The target is a PemK/MazF family toxin from a type II toxin-antitoxin system of Mammaliicoccus. Its binding site combines a patch of strands with neighbouring loops, and the binder is a helical miniprotein of 84 residues.

Target sequence: MDLVNTPRDLINKIVYASFPYFDLKTNKKGYKLRPVLIIGAEKDCFECDLTMLPISTVSNKVNLHPIYDVNIGLLECPSLHSIYKEICYVRTHKQSTVYSKDIVTSKKFDDLSITYQEKLEEIKFKVSEFNKTLF

Starting binder: NLFELKLEKIKLTPKVEKLLEEIKDLFRQIHKAVKEGASSEQMRKLIRKLKEKIDELEKEVGDDDAEILILIIQDQVAEEEEKQ

Structure prediction before any mutation:
């Protein structure tokens, strides 16, 4: 069982988060659960904002980025417990924020620093390279 | 939390329950195969069988509800493995 005492304990973990969604067909608000990689925390205590990278199948392949989308799918990373898609991507160019209360509680999270350190270093490098294109 | 509230609304027909047990067993087999160092070909076969069952689940309950059910299954498998 993973102990999560501070927001920084979530860094390098794949977690599921709830995201608001507006369904144009039904004209109603809803919520979707999506996997994300936590890469930063605003504060030392909950509740706070977390910086994350979205994880997505990128179903419209026109949107797939040849440099910044990093494969984390189950075929390449079979030791991950929380990923069940054959192919999906950490989107290193799409840093965003999720509020810690919107993280789904779980008894065990995948921690890339433990199971896929080389993949995590690739992700860090690509975030750093993308950040150089900002300001 | 919202996750728990959405779970209460999902209808578990006998067909869905059977699919969930099959998916759970496939997660167990995949985790065991990783621990035992299974070949890439063995892993691909297990993972593709998992995809097939997940596709069936998505047809029965929809993509969003399937995601919730799969997360519950993954937590159950993780809890079982921790107790071993």
């Amino acid at each position: 069982m993973d102990l999560v005492n501070t927001p920084r304990d979530l860094i390098n973990k794949i977690v599921y988060a709830s995201f608001p969604y507006f369904d144009l067909k039904t004209n109603k608000k809803g919520y979707k659960l999506r996997p994300v990689l936590i890469i930063g925390a605003e504060k030392d205590c909950f509740e706070c904002d977390l910086t994350m990278l979205p994880i997505s199948t990128v179903s419209n392949k026109v949107n797939l980025h040849p440099i910044y989308d990093v494969n984390i799918g189950l075929l390449e990373c079979p030791s991950l417990h929380s990923i069940y898609k054959e192919i999906c991507y950490v989107r290193t160019h799409k840093q965003s924020t999720v509020y810690s209360k919107d993280i789904v509680t779980s008894k065990k999270f995948d921690d890339l620093s433990i199971t896929y350190q080389e993949k995590l270093e690739e992700i860090k490098f690509k975030v750093s390279e993308f950040n150089k294109t900002l300001f | 939390n919202l996750f728990e509230l959405k779970l209460e609304k999902i209808k578990l027909t006998p067909k869905v329950e059977k699919l969930l047990e099959e998916i759970k067993d496939l997660f167990r087999q995949i985790h065991k195969a990783v621990k035992e160092g299974a070949s890439s070909e063995q892993m691909r076969k297990l993972i593709r069988k998992l995809k097939e069952k997940i596709d069936e689940l998505e047809k029965e309950v929809g993509d969003d509800d399937a995601e919730i059910l799969i997360l519950i299954i993954q937590d159950q498998v993780a809890e079982e493995e921790e107790k071993q």

On the target, the strands supply Tyr16 and Lys32 to Pro35, while the loops include Leu74 to Glu86 and Val104 to Lys108. Every structure and every effect on binding here is computed, not measured. Mutated residues are always the binder's, and the partners they touch are the target's. The baseline is the best design so far, initially the starting binder.

We begin with Phe27Arg, Lys51Ser and Asp64Glu. Phe27, in helix 2, rests on Tyr84; Lys51, in helix 3, lies against Glu86; and Asp64, in helix 4, forms a salt bridge with Lys32. The way I read the prediction, this is a non-event for binding, and the baseline stays. Arg27 still covers Tyr84 and hydrogen-bonds to the backbone of Leu80 and His81, Ser51 stays against Glu86, and Glu64 loses the bridge. Gains and losses may cancel.

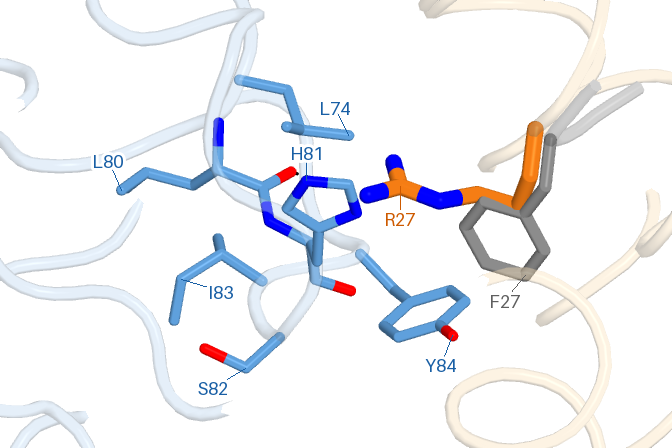
Phe27Arg beside target Leu80, His81 and Tyr84, with the old side chain gray, the new one orange and target residues blue. In every panel, a dashed line is a polar contact in that particular model; the text goes by what most predictions agree on, which may be fewer bonds.

The next mutant carries Glu67Asp, Asp75Arg and Ala78Leu, all in helix 4. Glu67 packs against Tyr16 and Tyr84 and hydrogen-bonds to the latter, Asp75 bonds to Ser106, and Ala78 touches Lys108. In this variant, the predicted hold on the target is weaker. Asp67 keeps the hydrogen bond and pairs with Arg34, but gives up the ring packing. Arg75 reaches the Thr105 backbone and Leu78 shifts to His81. Lost packing may contribute, as may a new positive charge near the target's lysines.

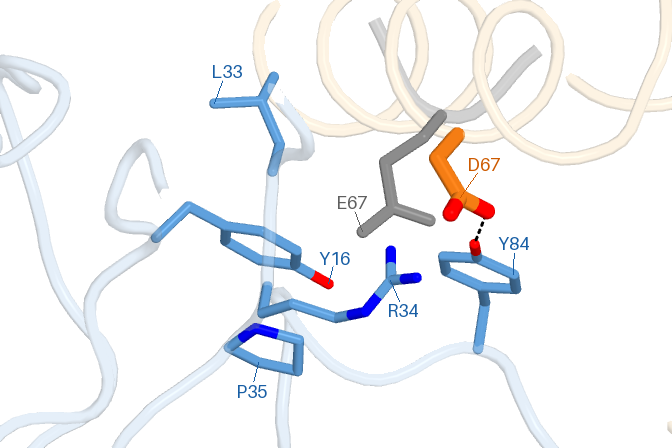
Glu67Asp with target Tyr16, Arg34 and Tyr84.

Now take Leu2Val, Lys51Ser and Leu71Ile. Leu2, in helix 1, touches Tyr31, Lys51 touches Glu86, and Leu71, in helix 4, sits on Tyr16. The mutant is predicted to bind more avidly than the baseline, and all three mutations carry forward. Val2 only grazes the target, Ser51 hydrogen-bonds to Glu86, and Ile71 spans Tyr16 and Leu33. The branched side chain may fit the hydrophobic strand patch better, though it cannot take sole credit.

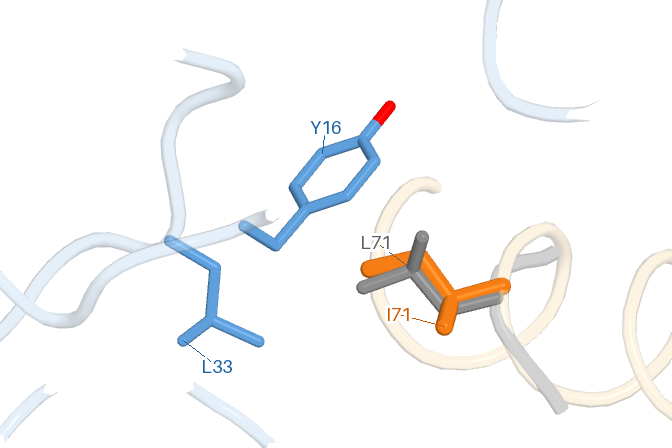
Leu71Ile with target Tyr16 and Leu33.

Gln74Ala and Asp75Gly trim helix 4, where Gln74 bonds to the His81 backbone and touches Ser82, and Asp75 bonds to Ser106. Predicted affinity is maintained, and the baseline is kept. Both hydrogen bonds disappear, while the binder's Glu67 gains one to Tyr84. I infer that neither lost bond is essential, perhaps because water can satisfy those groups nearly as well.

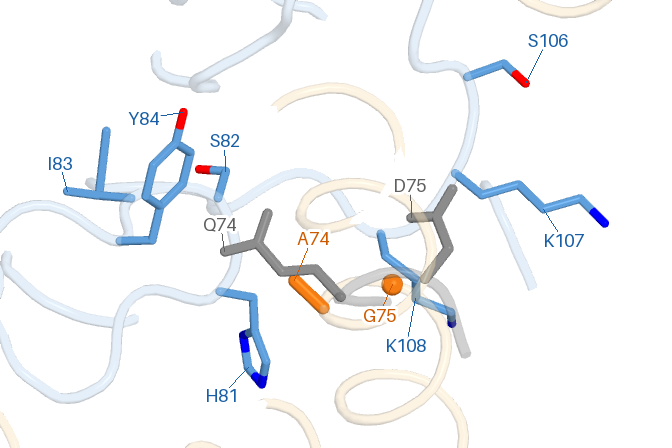
Gln74Ala and Asp75Gly with target His81, Ser82, Ser106 and Lys108.

Next come Ile47Val, Asp64Ser and Glu81Lys. Ile47, in helix 3, packs against Leu74, Leu75 and Glu86. In helix 4, Asp64 now only brushes Tyr21 and Lys32, and Glu81 brushes His81. As I see it, the prediction is a large loss for binding. Val47 keeps the same partners, Ser64 grazes Tyr31 and Lys81 lies on His81, while the binder's Ser51 loses its bond to Glu86. Thinner packing and the removal of acids facing a fairly basic site are both plausible causes.

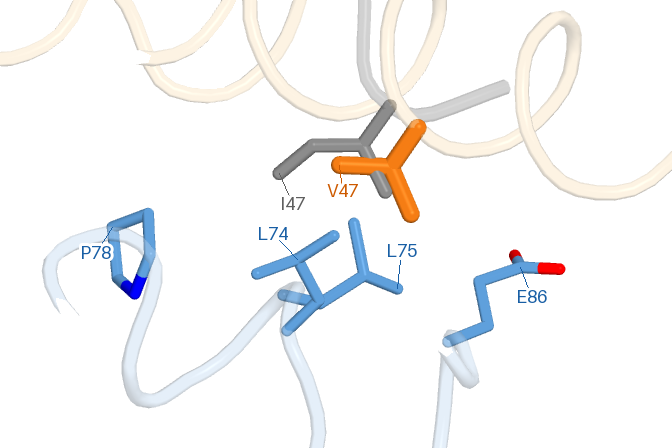
Ile47Val with target Leu74, Leu75 and Glu86.

Another mutant combines Arg44Met, Glu67Gly, Asp75Ser and Glu79Pro. Arg44, in helix 3, touches Leu75; Glu67 lies on Tyr16 and Tyr84 and now pairs with Arg34; Asp75 bonds to Ser106; and Glu79 lies along Lys107. Here the modelled grip on the target is far weaker. The first three positions lose most or all of their contact, and Pro79 meets His81. Glycine and proline both tend to destabilize helices, so helix 4 itself may suffer.

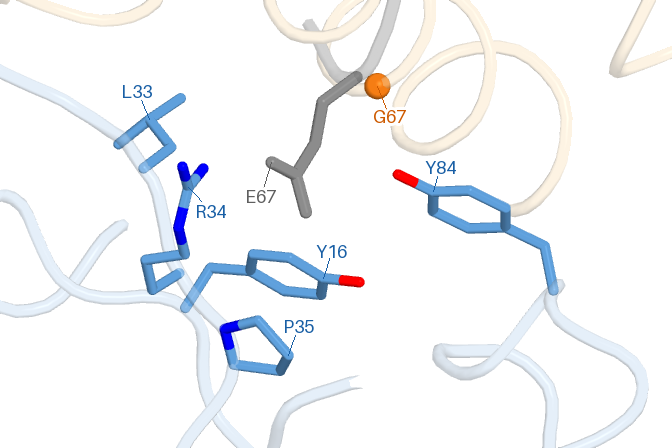
Glu67Gly with target Tyr16, Arg34 and Tyr84.

Lys6Trp, Gln74His and Glu82Tyr introduce rings. Lys6, in helix 1, packs on Tyr31 and bonds to its backbone, Gln74 engages His81 and Ser82, and Glu82, near the end of helix 4, touches Met1. This variant is expected to bind much less avidly than the baseline. Trp6 lies on Tyr31 and Lys32 without the hydrogen bond, while His74 and Tyr82 bond to the backbones of His81 and Met1, respectively. The binder's Ser51 loses its bond to Glu86, but the contacts hardly explain so large a drop.

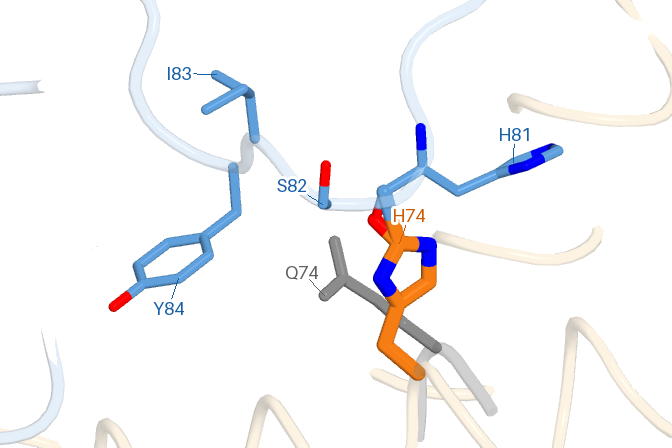
Gln74His with target His81, Ser82 and Tyr84.

His31Gln and Glu81Ser both face the target's His81, which His31 packs against from helix 2 and Glu81 just grazes. Predicted affinity decreases sharply. Gln31 barely reaches that histidine, Ser81 has no lasting contact, and the binder's Val34 leaves Ser79. I suspect the lost ring-to-ring packing matters, although the serine may share the blame.

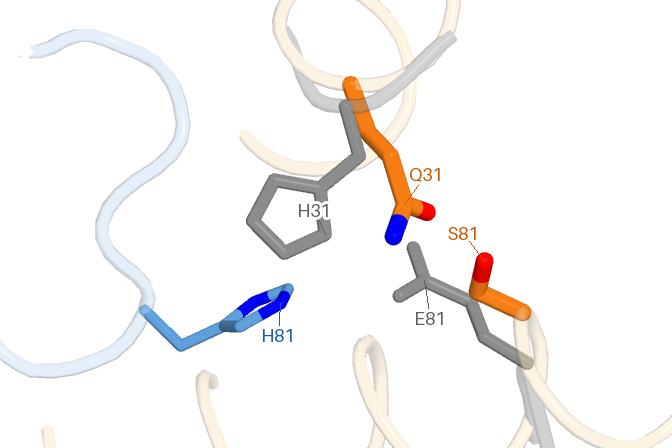
His31Gln and Glu81Ser around target His81.

Then we have Arg48Leu, Ile71Val, Gln74Trp and Glu79Lys. Arg48, in helix 3, brushes Glu86; Ile71 covers Tyr16 and Leu33; Gln74 engages His81 and Ser82; and Glu79 lies on Lys107. To my eye, the computed result is a heavy loss for binding. Leu48 falls out of contact and Val71 no longer reaches Leu33, while Trp74 keeps the glutamine's partners. Lys79 sits against Lys107, so like-charge repulsion may add to the cost of reduced packing.

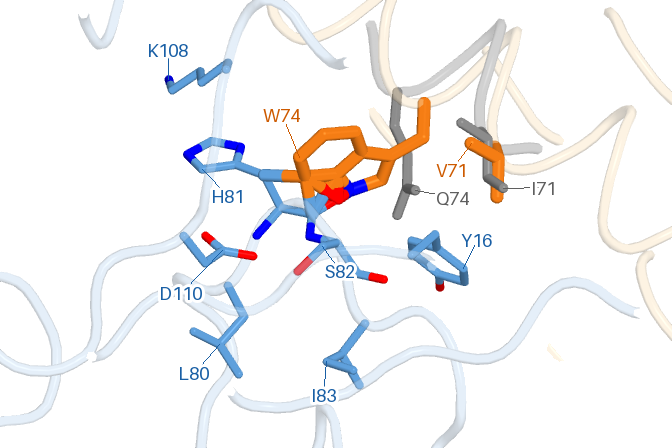
Gln74Trp and Ile71Val with target Tyr16, His81 and Ser82.

Val34Trp, Ile54Phe and Asp75Glu each enlarge a side chain. Val34, in helix 2, touches Pro78 and Ser79; Ile54, in helix 3, touches Tyr84; and Asp75 bonds to Ser106. The mutant's predicted hold is much weaker. Each replacement keeps its partners, but the binder's Ser51 loses its bond to Glu86 and its Glu79 leaves Lys107. Perhaps the bulky rings disturb how the helices sit against the loop.

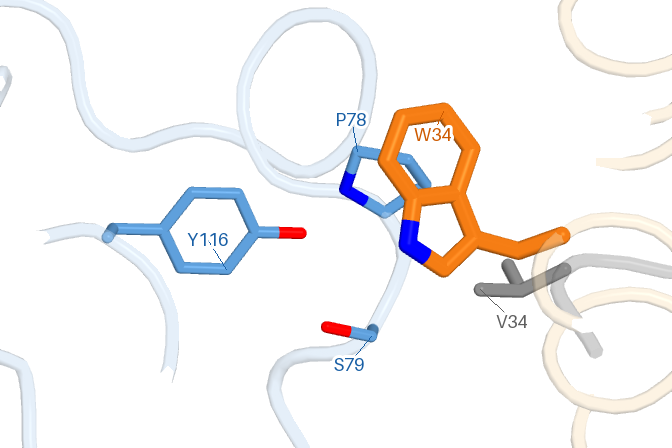
Val34Trp with target Pro78, Ser79 and Tyr116.

His31Gln is next paired with Ser51Tyr. His31 packs against His81, and Ser51 sits against Glu86 and hydrogen-bonds to it. The variant is predicted to bind far less avidly than the baseline. The complex has no reliable modelled arrangement, so new contacts cannot be assigned. Tyrosine may crowd Glu86, but His31Gln has already appeared in another large predicted loss.

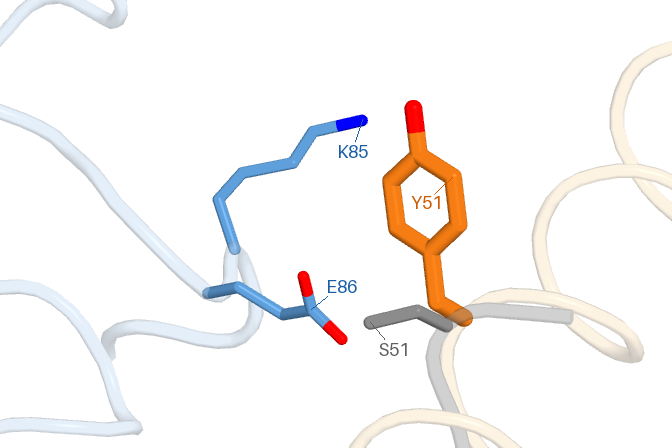
Ser51Tyr with target Lys85 and Glu86.

Consider Phe3Leu and Glu67Gln. Phe3, in helix 1, covers Leu33 and Val104, while Glu67 packs on Tyr16 and Tyr84 and pairs with Arg34. Predicted affinity increases, and this pair joins the baseline. Leu3 retains only Val104. Gln67 packs on Leu33 and Tyr84 and bonds to the Leu33 backbone, and the binder's Gln74 adds a bond to the Ile83 backbone. A neutral amide may be easier to bury here than a carboxylate, though the two mutations are not separated.

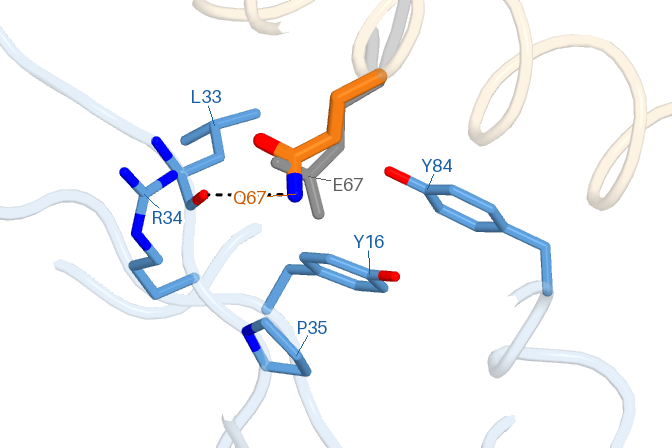
Glu67Gln with target Tyr16, Leu33, Arg34 and Tyr84.

The following mutant has Phe27Ile, Gln67Ala, Ile68Arg and Gln74Phe. Phe27 touches Tyr84, Gln67 engages Leu33 and Tyr84, Ile68 touches Leu33 from helix 4, and Gln74 bonds to the backbone of His81 and Ile83. I read the prediction as a non-event for binding, so the baseline stands. Ile27 and Ala67 largely withdraw, but Phe74 lies along His81 to Tyr84 and Arg68 bonds to the Tyr31 backbone. These additions may make up for the losses.

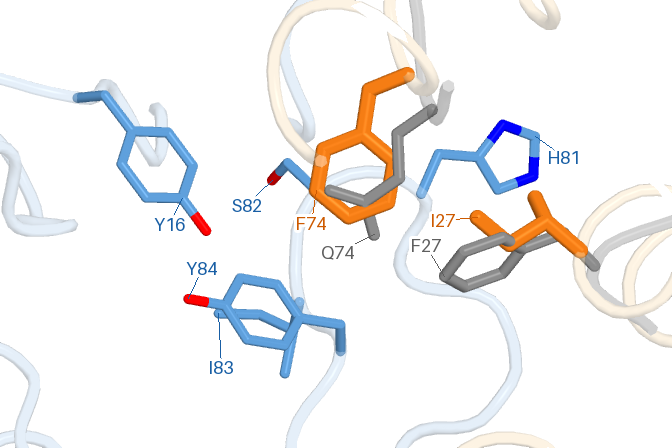
Gln74Phe and Phe27Ile with target His81, Ser82, Ile83 and Tyr84.

Ile30Tyr and Arg48Lys alter peripheral positions: Ile30, in helix 2, grazes Pro78, and Arg48 grazes Glu86. In this variant, the computed hold on the target is far weaker. Tyr30 packs on Leu74 and Pro78 and bonds to the Pro78 backbone, while Lys48 remains marginal. However, the binder's Val34 leaves Pro78, its Arg44 leaves Leu75, and its Gln67 loses the bond to Leu33. The tyrosine may wedge in at its neighbours' expense.

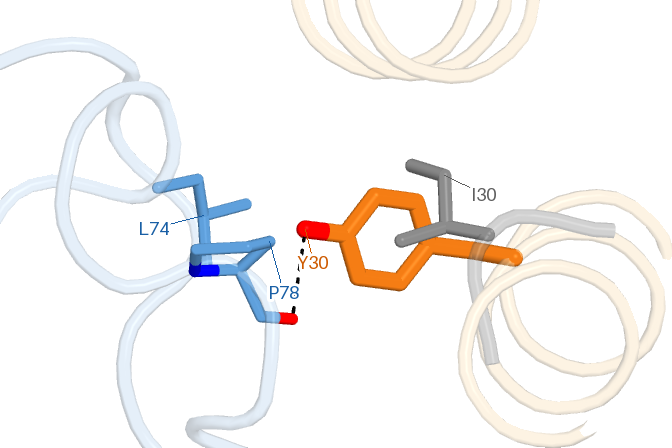
Ile30Tyr with target Leu74 and Pro78.

Now come Lys6Gln, Ser51Asn and Gln67Phe. Lys6 bonds to the Tyr31 backbone, Ser51 to Glu86, and Gln67 to the Leu33 backbone. The mutant is expected to bind much less avidly than the baseline. Gln6 only skims Leu33, Asn51 bonds to the backbone of Tyr84 and Glu86, and Phe67 spreads over Tyr16, Leu33 to Pro35 and Tyr84. Meanwhile the binder's His31 leaves His81 and its Gln74 loses Ser82 and Ile83. The larger side chains at 51 and 67 may push the binder off this loop.

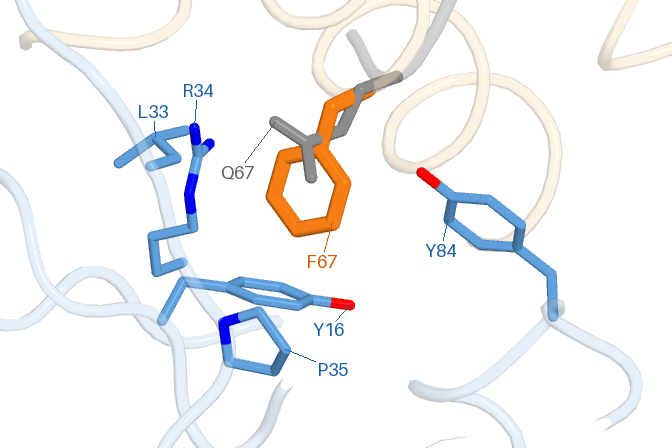
Gln67Phe with target Tyr16, Leu33, Arg34, Pro35 and Tyr84.

Lys6Gln also appears with Asp64Glu, Ile70Met and Asp75Gly. Lys6 bonds to the Tyr31 backbone; in helix 4, Asp64 grazes Lys32, Ile70 packs on Tyr84 and Asp75 now barely meets Ser106. Predicted affinity increases over the baseline, and all four mutations are kept. Gln6 and Gly75 contribute little contact, Met70 stays on Tyr84, and Glu64 forms a salt bridge with Arg34. The binder's Gln67 trades its Leu33 bond for one to Tyr84 and packs on Tyr16. The longer acid may help, but it made no such bridge in the first mutant, so its benefit probably depends on context.

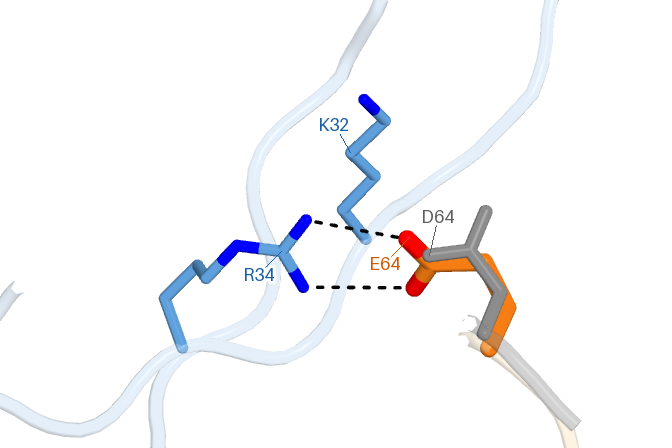
Asp64Glu with target Lys32 and Arg34.

That mutant is the best design overall, with a confidently modelled interface and far better predicted binding than the start. It carries Leu2Val, Phe3Leu, Lys6Gln, Lys51Ser, Asp64Glu, Glu67Gln, Ile70Met, Leu71Ile and Asp75Gly.

Final binder: NVLELQLEKIKLTPKVEKLLEEIKDLFRQIHKAVKEGASSEQMRKLIRKLSEKIDELEKEVGDEDAQILMIIIQGQVAEEEEKQ

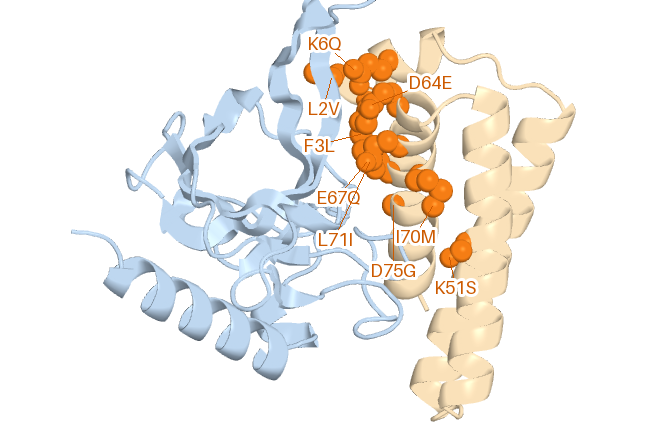
The whole final complex, with the target pale blue, the binder pale orange and side chains that differ from the start as orange spheres.

The predictions favor a binder that surrounds the target's Tyr84, here with Phe27, Ile54, Met70 and Gln67, whose neutral amide also engages Tyr16. They favor medium-sized aliphatic side chains on the other hydrophobic patches: Ile71 on Tyr16 and Leu33, Ile47 on Leu74 and Leu75, Val34 on Pro78, and Leu3 on Val104. The binder's His31 is worth keeping against the target's His81. On the polar rim, the best design sets a small Ser51 and a basic Arg48 against Glu86, with Glu58 pairing with Lys85 and Glu64 with Arg34. Binder positions 27 and 74 can tolerate varied chemistry, and position 75 needs no side chain.

Since the mutations came in groups, the cautions are inferences. The predictions argue against bulky aromatics at binder positions 30, 34, 51, 54 and 67, against shortening Ile47 or Ile71, and against proline or added positive charge toward the end of helix 4. Extra contacts from one large side chain seem a poor bargain when they cost its neighbours their hold on the target's loop.